A glutamate stood out at this site on Cupin, a charged residue on strands otherwise rich in leucine, methionine, isoleucine and valine. A nanobody (VHH) directed at this surface was altered in steps, each compared with the parent, the best design up to that point. All structures were modelled rather than measured, so every effect on binding is a prediction.

Target sequence: MAEVSSGKPYLEMVLHDGSRIRTFDPKVDDAELVWHRDEKTRRIIVMEGYGWELQMDNKKPIDLLEGHSYTINRMEYHRIIKGDSTLVLRIIEV

Starting nanobody: DVQLQESGGGLVQAGGSLRLSCAASGSTSDIYLMGWWRQAPGKEREFVARIFGFGLKELADSVKGRFTISIDSAENTLALQMNRLKPEDTAVYYCFARDLGGYWGQGTQVTVSS

Computed backbone of the complex, before any changes:
């Protein structure tokens, strides 16, 4: 079965191919969805979700649309903004 | 590949309880989501409950407060505890699991008599 990370604003499972499934509860406290950056470039695929947004540093938020993918370049600050449903992302580091 | 086998269905009086189980076997390590859907005669299959890993649980409004979903990771077994059953809960209950694909069990009949 899937393994989960406690103490974070999401549950995460690492798949055999090295990608990750991240699941966000829409009841998460907005304050926990903090600005951050990552050492590796990430491609994120929205497996399901409604109303969530991705905001890159100094840019307007964009919608995270089910079935779409987005690239977050290494070392670029970003955050997600809470939507109305459970959000499920597949994350691939490049 | 993943195989799902439901058990625990049967006939029960209204107000009674049943516990459904779903055993997952095969290549199960990438499963991130398991759940239950049901289908009554002449109706579309409808969502009942799901669980992500050991954390997030979601239940349909019609079963909140009456049904509880849980998973035993040591046994790769999903459970649905159904309490205060009503005739409208009568349906075939299907176990569902998802990795990057999706898998369904064969279903187990639950019949709630008045």

Numbering runs sequentially along each chain, without an antibody scheme. Initially the glutamate, target E48, formed a salt bridge with binder R50. In CDR1, D30 lay against target L15 and H16, and Y32 against I21 and V88. In CDR2, F52 covered target T23, T86 and V88, L56 met D25, and E58 hydrogen-bonded to T86. L100 of CDR3 rested on target L15 and R90.

## Step 1: G55E

The predicted effect of G55E in CDR2 was positive, and the variant became the parent. The glycine had only grazed target L11, and the glutamate found no steady partner, so the contacts did not explain the gain.

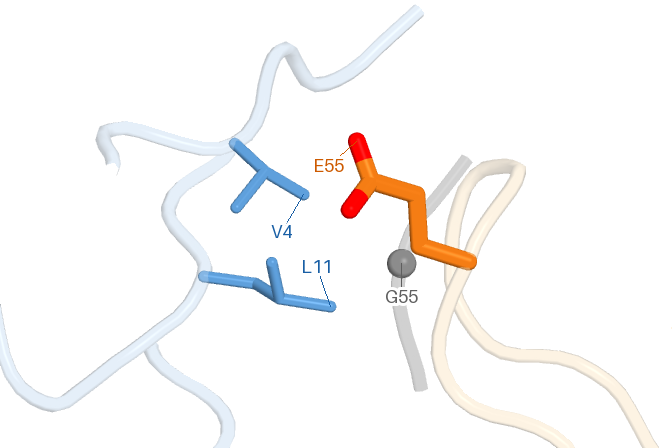
G55E near target V4 and L11, with the old residue in gray, the new in orange and the target's residues in blue. In every panel, a dashed line is a polar contact in that particular model; a bond that most other predictions lack is treated as absent in the text.

## Step 2: Y32V/F52I

Y32V/F52I scored far below the parent. Binder V32 kept target I21 and reached M13 but lost V88, while I52 retained only T23. Both aromatic rings had covered target V88, which the smaller branched side chains apparently could not reach. Neither swap could be blamed separately.

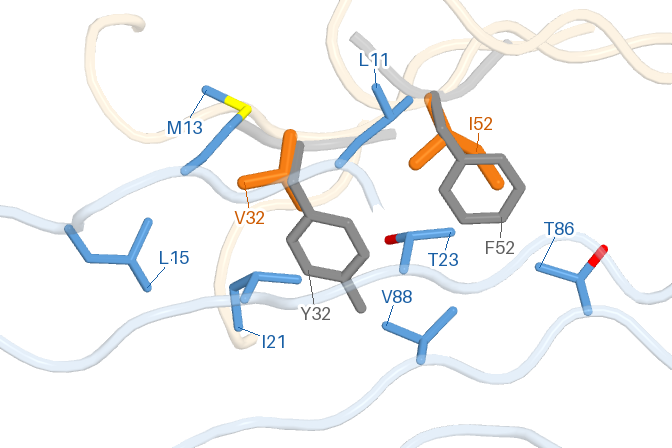
Y32V/F52I with target M13, I21, T23, T86 and V88.

## Step 3: Y32F/E58S

With Y32F/E58S the modelled interface deteriorated. Lacking the hydroxyl, binder F32 stayed on target I21 but left V88, and the short S58 lost the hydrogen bond that glutamate had accepted from target T86. Either loss could have been responsible.

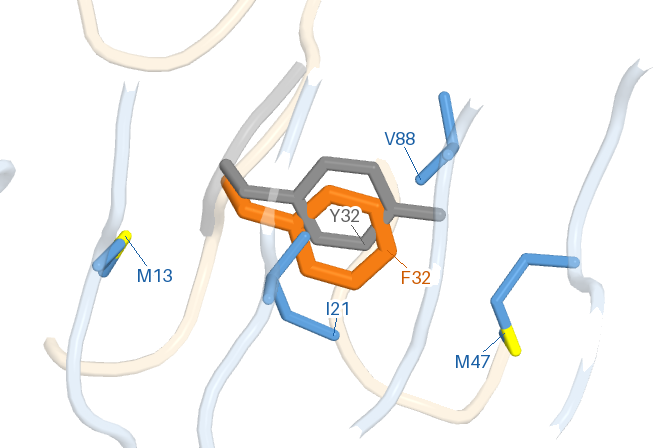
Y32F beside target M13, I21, M47 and V88.

## Step 4: F52Y/G53L

F52Y/G53L was predicted to stabilize the complex, and both swaps were carried forward. Binder Y52 preserved the ring's contacts with target T23, T86 and V88 and added packing and a hydrogen bond to E48. L53 lay across target L11, E12 and M13, where glycine had made no lasting contact. The salt bridge to target E48 also passed from binder R50 to R98. The new hydrogen bond and the added nonpolar burial may both have contributed.

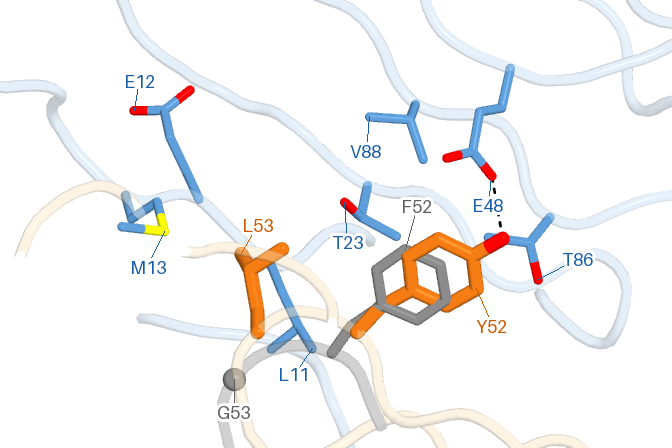
F52Y/G53L among target L11, E12, M13, T23, E48, T86 and V88.

## Step 5: R98K

R98K in CDR3 left predicted affinity essentially unchanged and was not adopted. Lysine kept the positive charge but only brushed target E48, where arginine had formed a salt bridge. That bridge therefore seemed to contribute little in this parent.

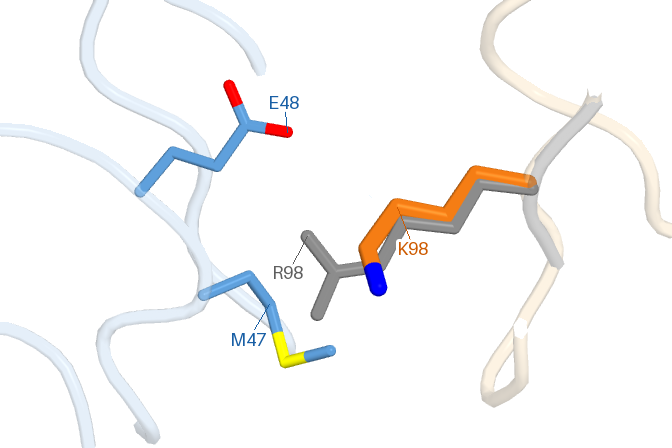
R98K next to target M47 and E48.

## Step 6: L33A/L56E

Predicted affinity decreased sharply with L33A/L56E. Binder L33 had scarcely reached target E48, and alanine made no steady contact. L56 had rested on target D25 and T86, whereas E56 kept only D25, bringing two negative charges together. Binder E55 also lost the packing on target L11 that it had by then acquired. Repulsion was a plausible cause, although a structural cost of L33A could not be excluded.

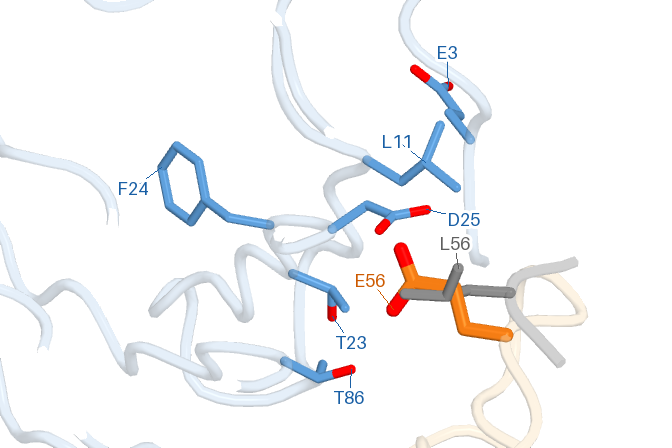
L56E with target L11, T23, D25 and T86.

## Step 7: Y52W

The single swap Y52W had a strongly negative predicted effect. Tryptophan still lay against target E48, T86 and V88 but gave up T23 and the hydrogen bond to E48. Binder Y32 came away from target V88, and the salt bridge reverted from binder R98 to R50. The larger ring, with no equivalent of the tyrosine hydroxyl, appeared to unsettle its neighbours.

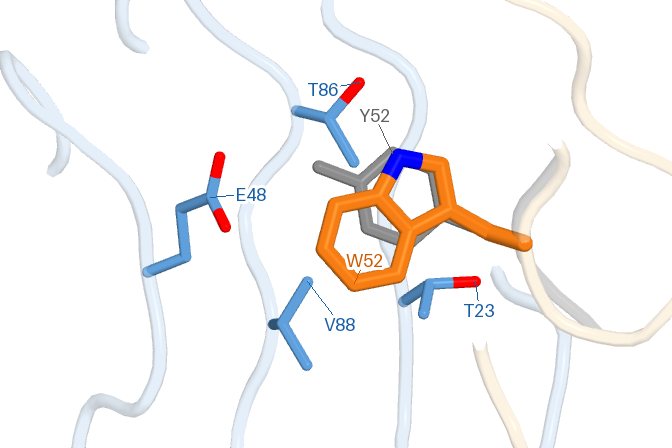
Y52W against target T23, E48, T86 and V88.

## Step 8: I31L/R98K

I31L/R98K scored level with the parent, which was retained. Either isomer at binder position 31 made only glancing contact with target M13, and K98 again traded the salt bridge for a faint touch on target E48 at no evident cost.

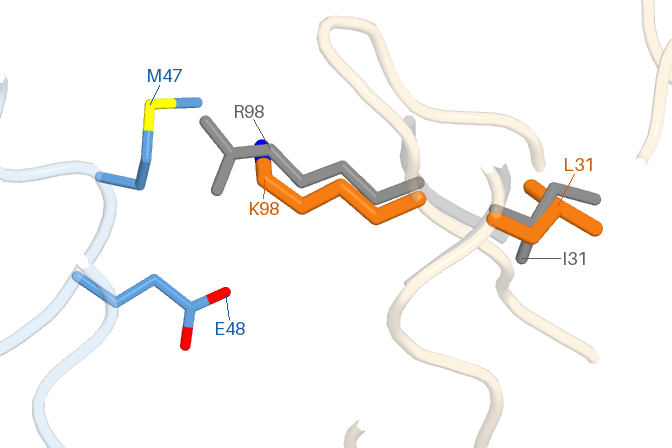
I31L/R98K, with target M47 and E48.

## Step 9: Y32Q/R98K

Y32Q/R98K was predicted to destabilize the complex severely. The variant could not be placed reliably on the target, so its contacts were unknown. Because R98K alone had been neutral, the likelier cause was the replacement of the ring on target I21 and V88 with a flexible polar amide.

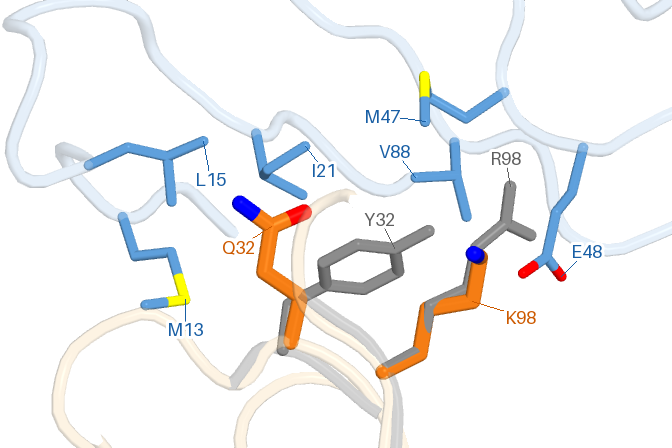
Y32Q/R98K laid onto the parent's pose, near target I21, M47, E48 and V88.

## Step 10: L53E/R98M

L53E/R98M scored far below the parent. No trustworthy binding geometry emerged. Glutamate would have put a charge where binder L53 met target L11, M13 and the acidic E12, while methionine could not reproduce the salt bridge to target E48. The earlier tolerance for losing that bridge pointed towards L53E, without isolating it.

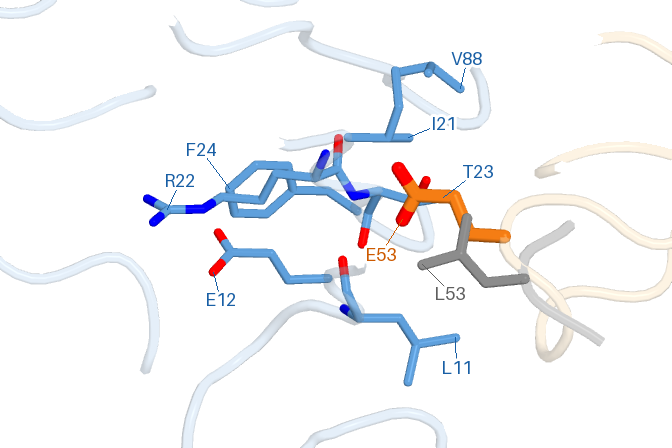
L53E superimposed on the parent's pose, with target L11, E12, I21 and T23.

## Step 11: Y32R

Y32R brought a large decrease in predicted affinity. The modelled placement was too uncertain to show new contacts, but here a single swap was responsible. A charged side chain was presumably ill suited to the nonpolar patch of target I21 and V88 that tyrosine had covered.

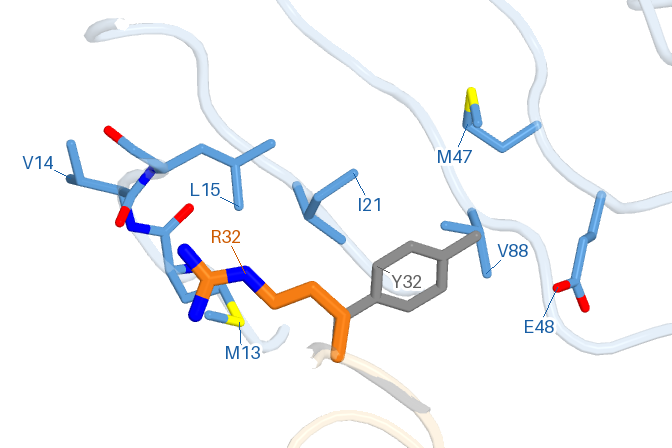
Y32R laid onto the parent's pose, among target M13, I21, M47, E48 and V88.

## Step 12: S29G/I31L

The predicted effect of S29G/I31L was neutral, and neither swap was kept. Before and after, binder position 29 only skimmed target M13 and H16, and position 31 only M13. Both seemed peripheral in this parent.

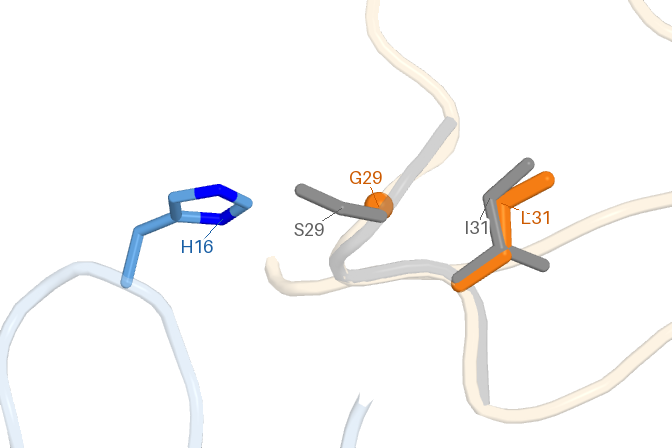
S29G/I31L, shown with target H16.

## Step 13: E55H/L100I

The modelled interface deteriorated with E55H/L100I. Histidine lay on target L11 as glutamate had, whereas binder I100 held target R90 but lost L15. Branching closer to the backbone may have cost a useful hydrophobic contact, though removing the charge at binder position 55 could also have mattered.

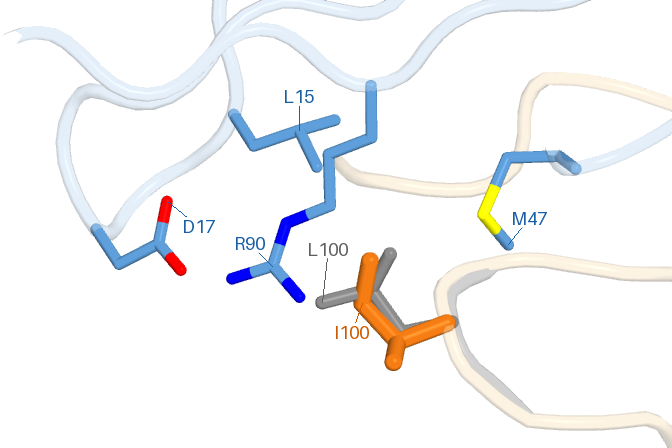
L100I beside target L15, D17, M47 and R90.

## Step 14: D30G/E55V

For D30G/E55V the predicted effect was strongly negative. Binder D30 had fitted against target L15 and H16 and hydrogen-bonded to the H16 backbone, while glycine merely grazed M13 and L15. V55 maintained contact with target L11, and binder L53 gained target T23. Loss of the aspartate anchor was the more apparent explanation, although it was not tested alone.

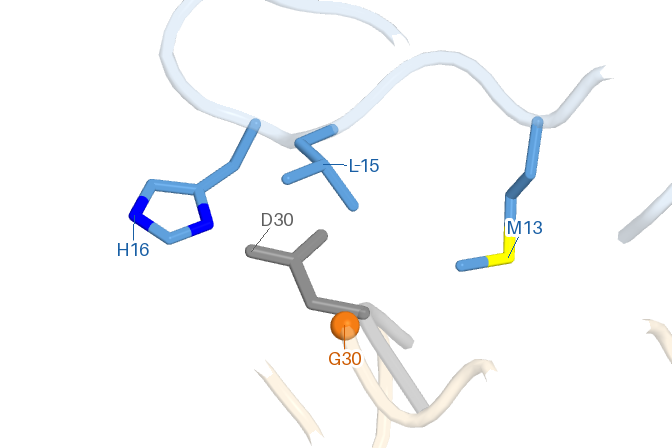
D30G near target M13, L15 and H16.

## Step 15: L53N/R98K

L53N/R98K scored about the same as the parent and was set aside. Asparagine kept target L11, lost E12 and M13, and formed a hydrogen bond to T23, while binder K98 had no steady partner. The new bond may have offset the reduced packing, suggesting that binder position 53 could accept a neutral polar group.

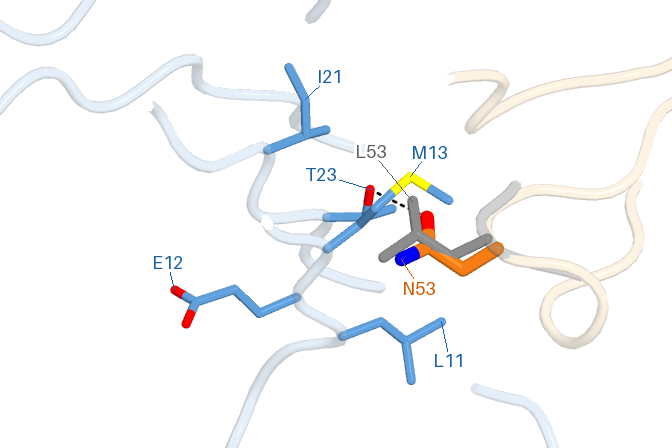
L53N with target L11, E12, M13, I21 and T23.

## Step 16: L56F

Predicted affinity held steady with L56F, so leucine remained. The ring met the same target residues, D25 and T86, and its extra bulk found no additional partner along these loops.

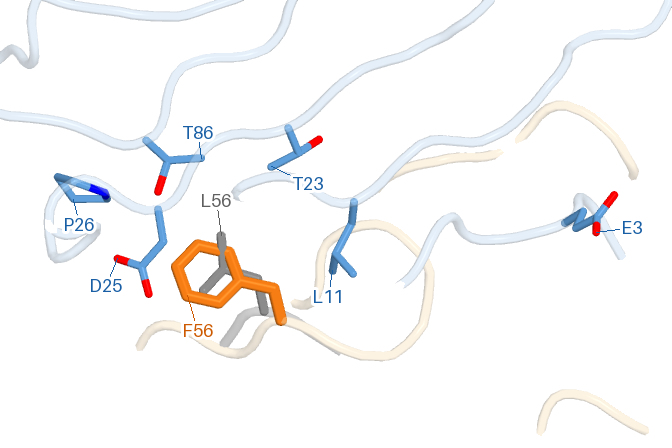
L56F alongside target T23, D25, P26 and T86.

## Step 17: Y32W/G102S

With Y32W/G102S the modelled interface improved, and the variant became the parent. Tryptophan retained target I21 and V88 and extended to M47 and E48. Binder R98 gained a hydrogen bond to the target M47 backbone and L53 reached target A2, while Y52 ceased packing against target E48 but kept its hydrogen bond. Neither residue at binder position 102 engaged the target steadily, so the broader ring was the probable, though unproven, source of the gain.

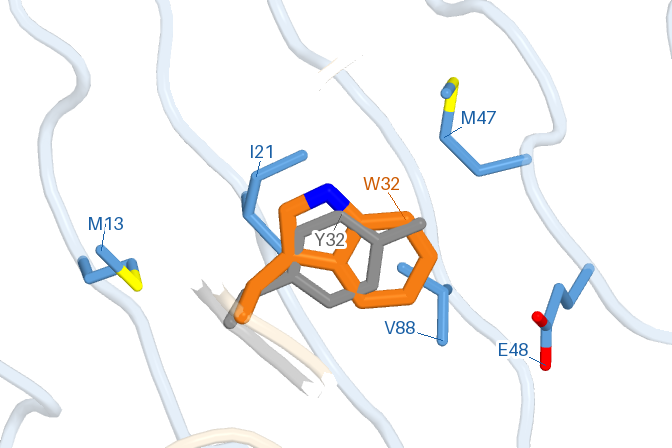
Y32W among target M13, I21, M47, E48 and V88.

## Step 18: S29L/L56G

S29L/L56G was predicted to destabilize the complex greatly. In this parent binder S29 hydrogen-bonded to target H16, against which leucine could only rest. G56 gave up target D25 and hardly reached L11, and binder R98 lost its bond to the target M47 backbone. Lost hydrogen bonds, reduced packing and a more flexible CDR2 could each have played a part.

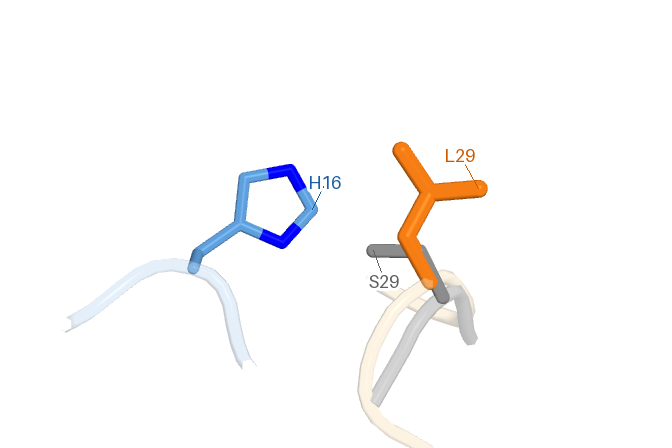
S29L next to target H16.

## The resulting design

The best design came from step 17. It carried Y32W/F52Y/G53L/G55E/G102S and scored far above the starting nanobody, with a confidently predicted interface.

Final sequence: DVQLQESGGGLVQAGGSLRLSCAASGSTSDIWLMGWWRQAPGKEREFVARIYLFELKELADSVKGRFTISIDSAENTLALQMNRLKPEDTAVYYCFARDLGSYWGQGTQVTVSS

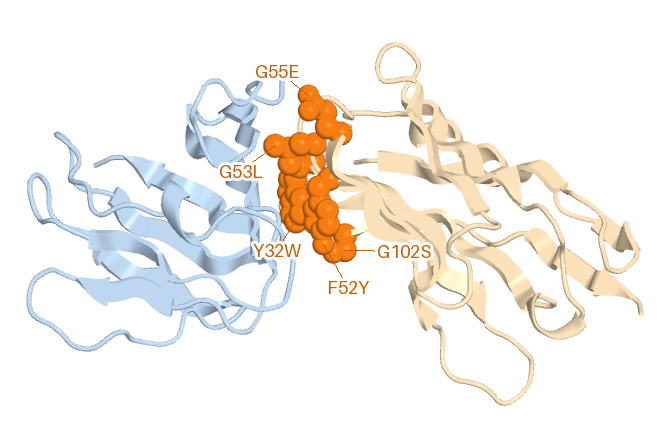
The whole final complex, with the target pale blue, the binder pale orange and side chains that differ from the start as orange spheres.

The predictions favored a binder with two aromatic residues around target V88. Position 32 did best with tryptophan spanning target I21, M47 and E48, and position 52 with tyrosine, which covered target T23 and T86 while hydrogen-bonding to E48. Beside them, binder position 53 suited leucine against target L11 to M13, or asparagine bonded to T23, and position 56 suited leucine or phenylalanine. Glutamate was preferred to glycine at binder position 55, for unclear reasons.

On the weaker evidence of paired swaps, the models also favored keeping binder D30 at target H16, E58 at target T86 and L100 at target L15 and R90. The salt bridge from binder R98 appeared dispensable where it was tested. The changes to avoid in the binder were tryptophan at 52 and arginine at 32, and probably also small or polar nonaromatic residues at 32, glycine at 56, and acids at 53 or 56, close to the target's own E12 and D25.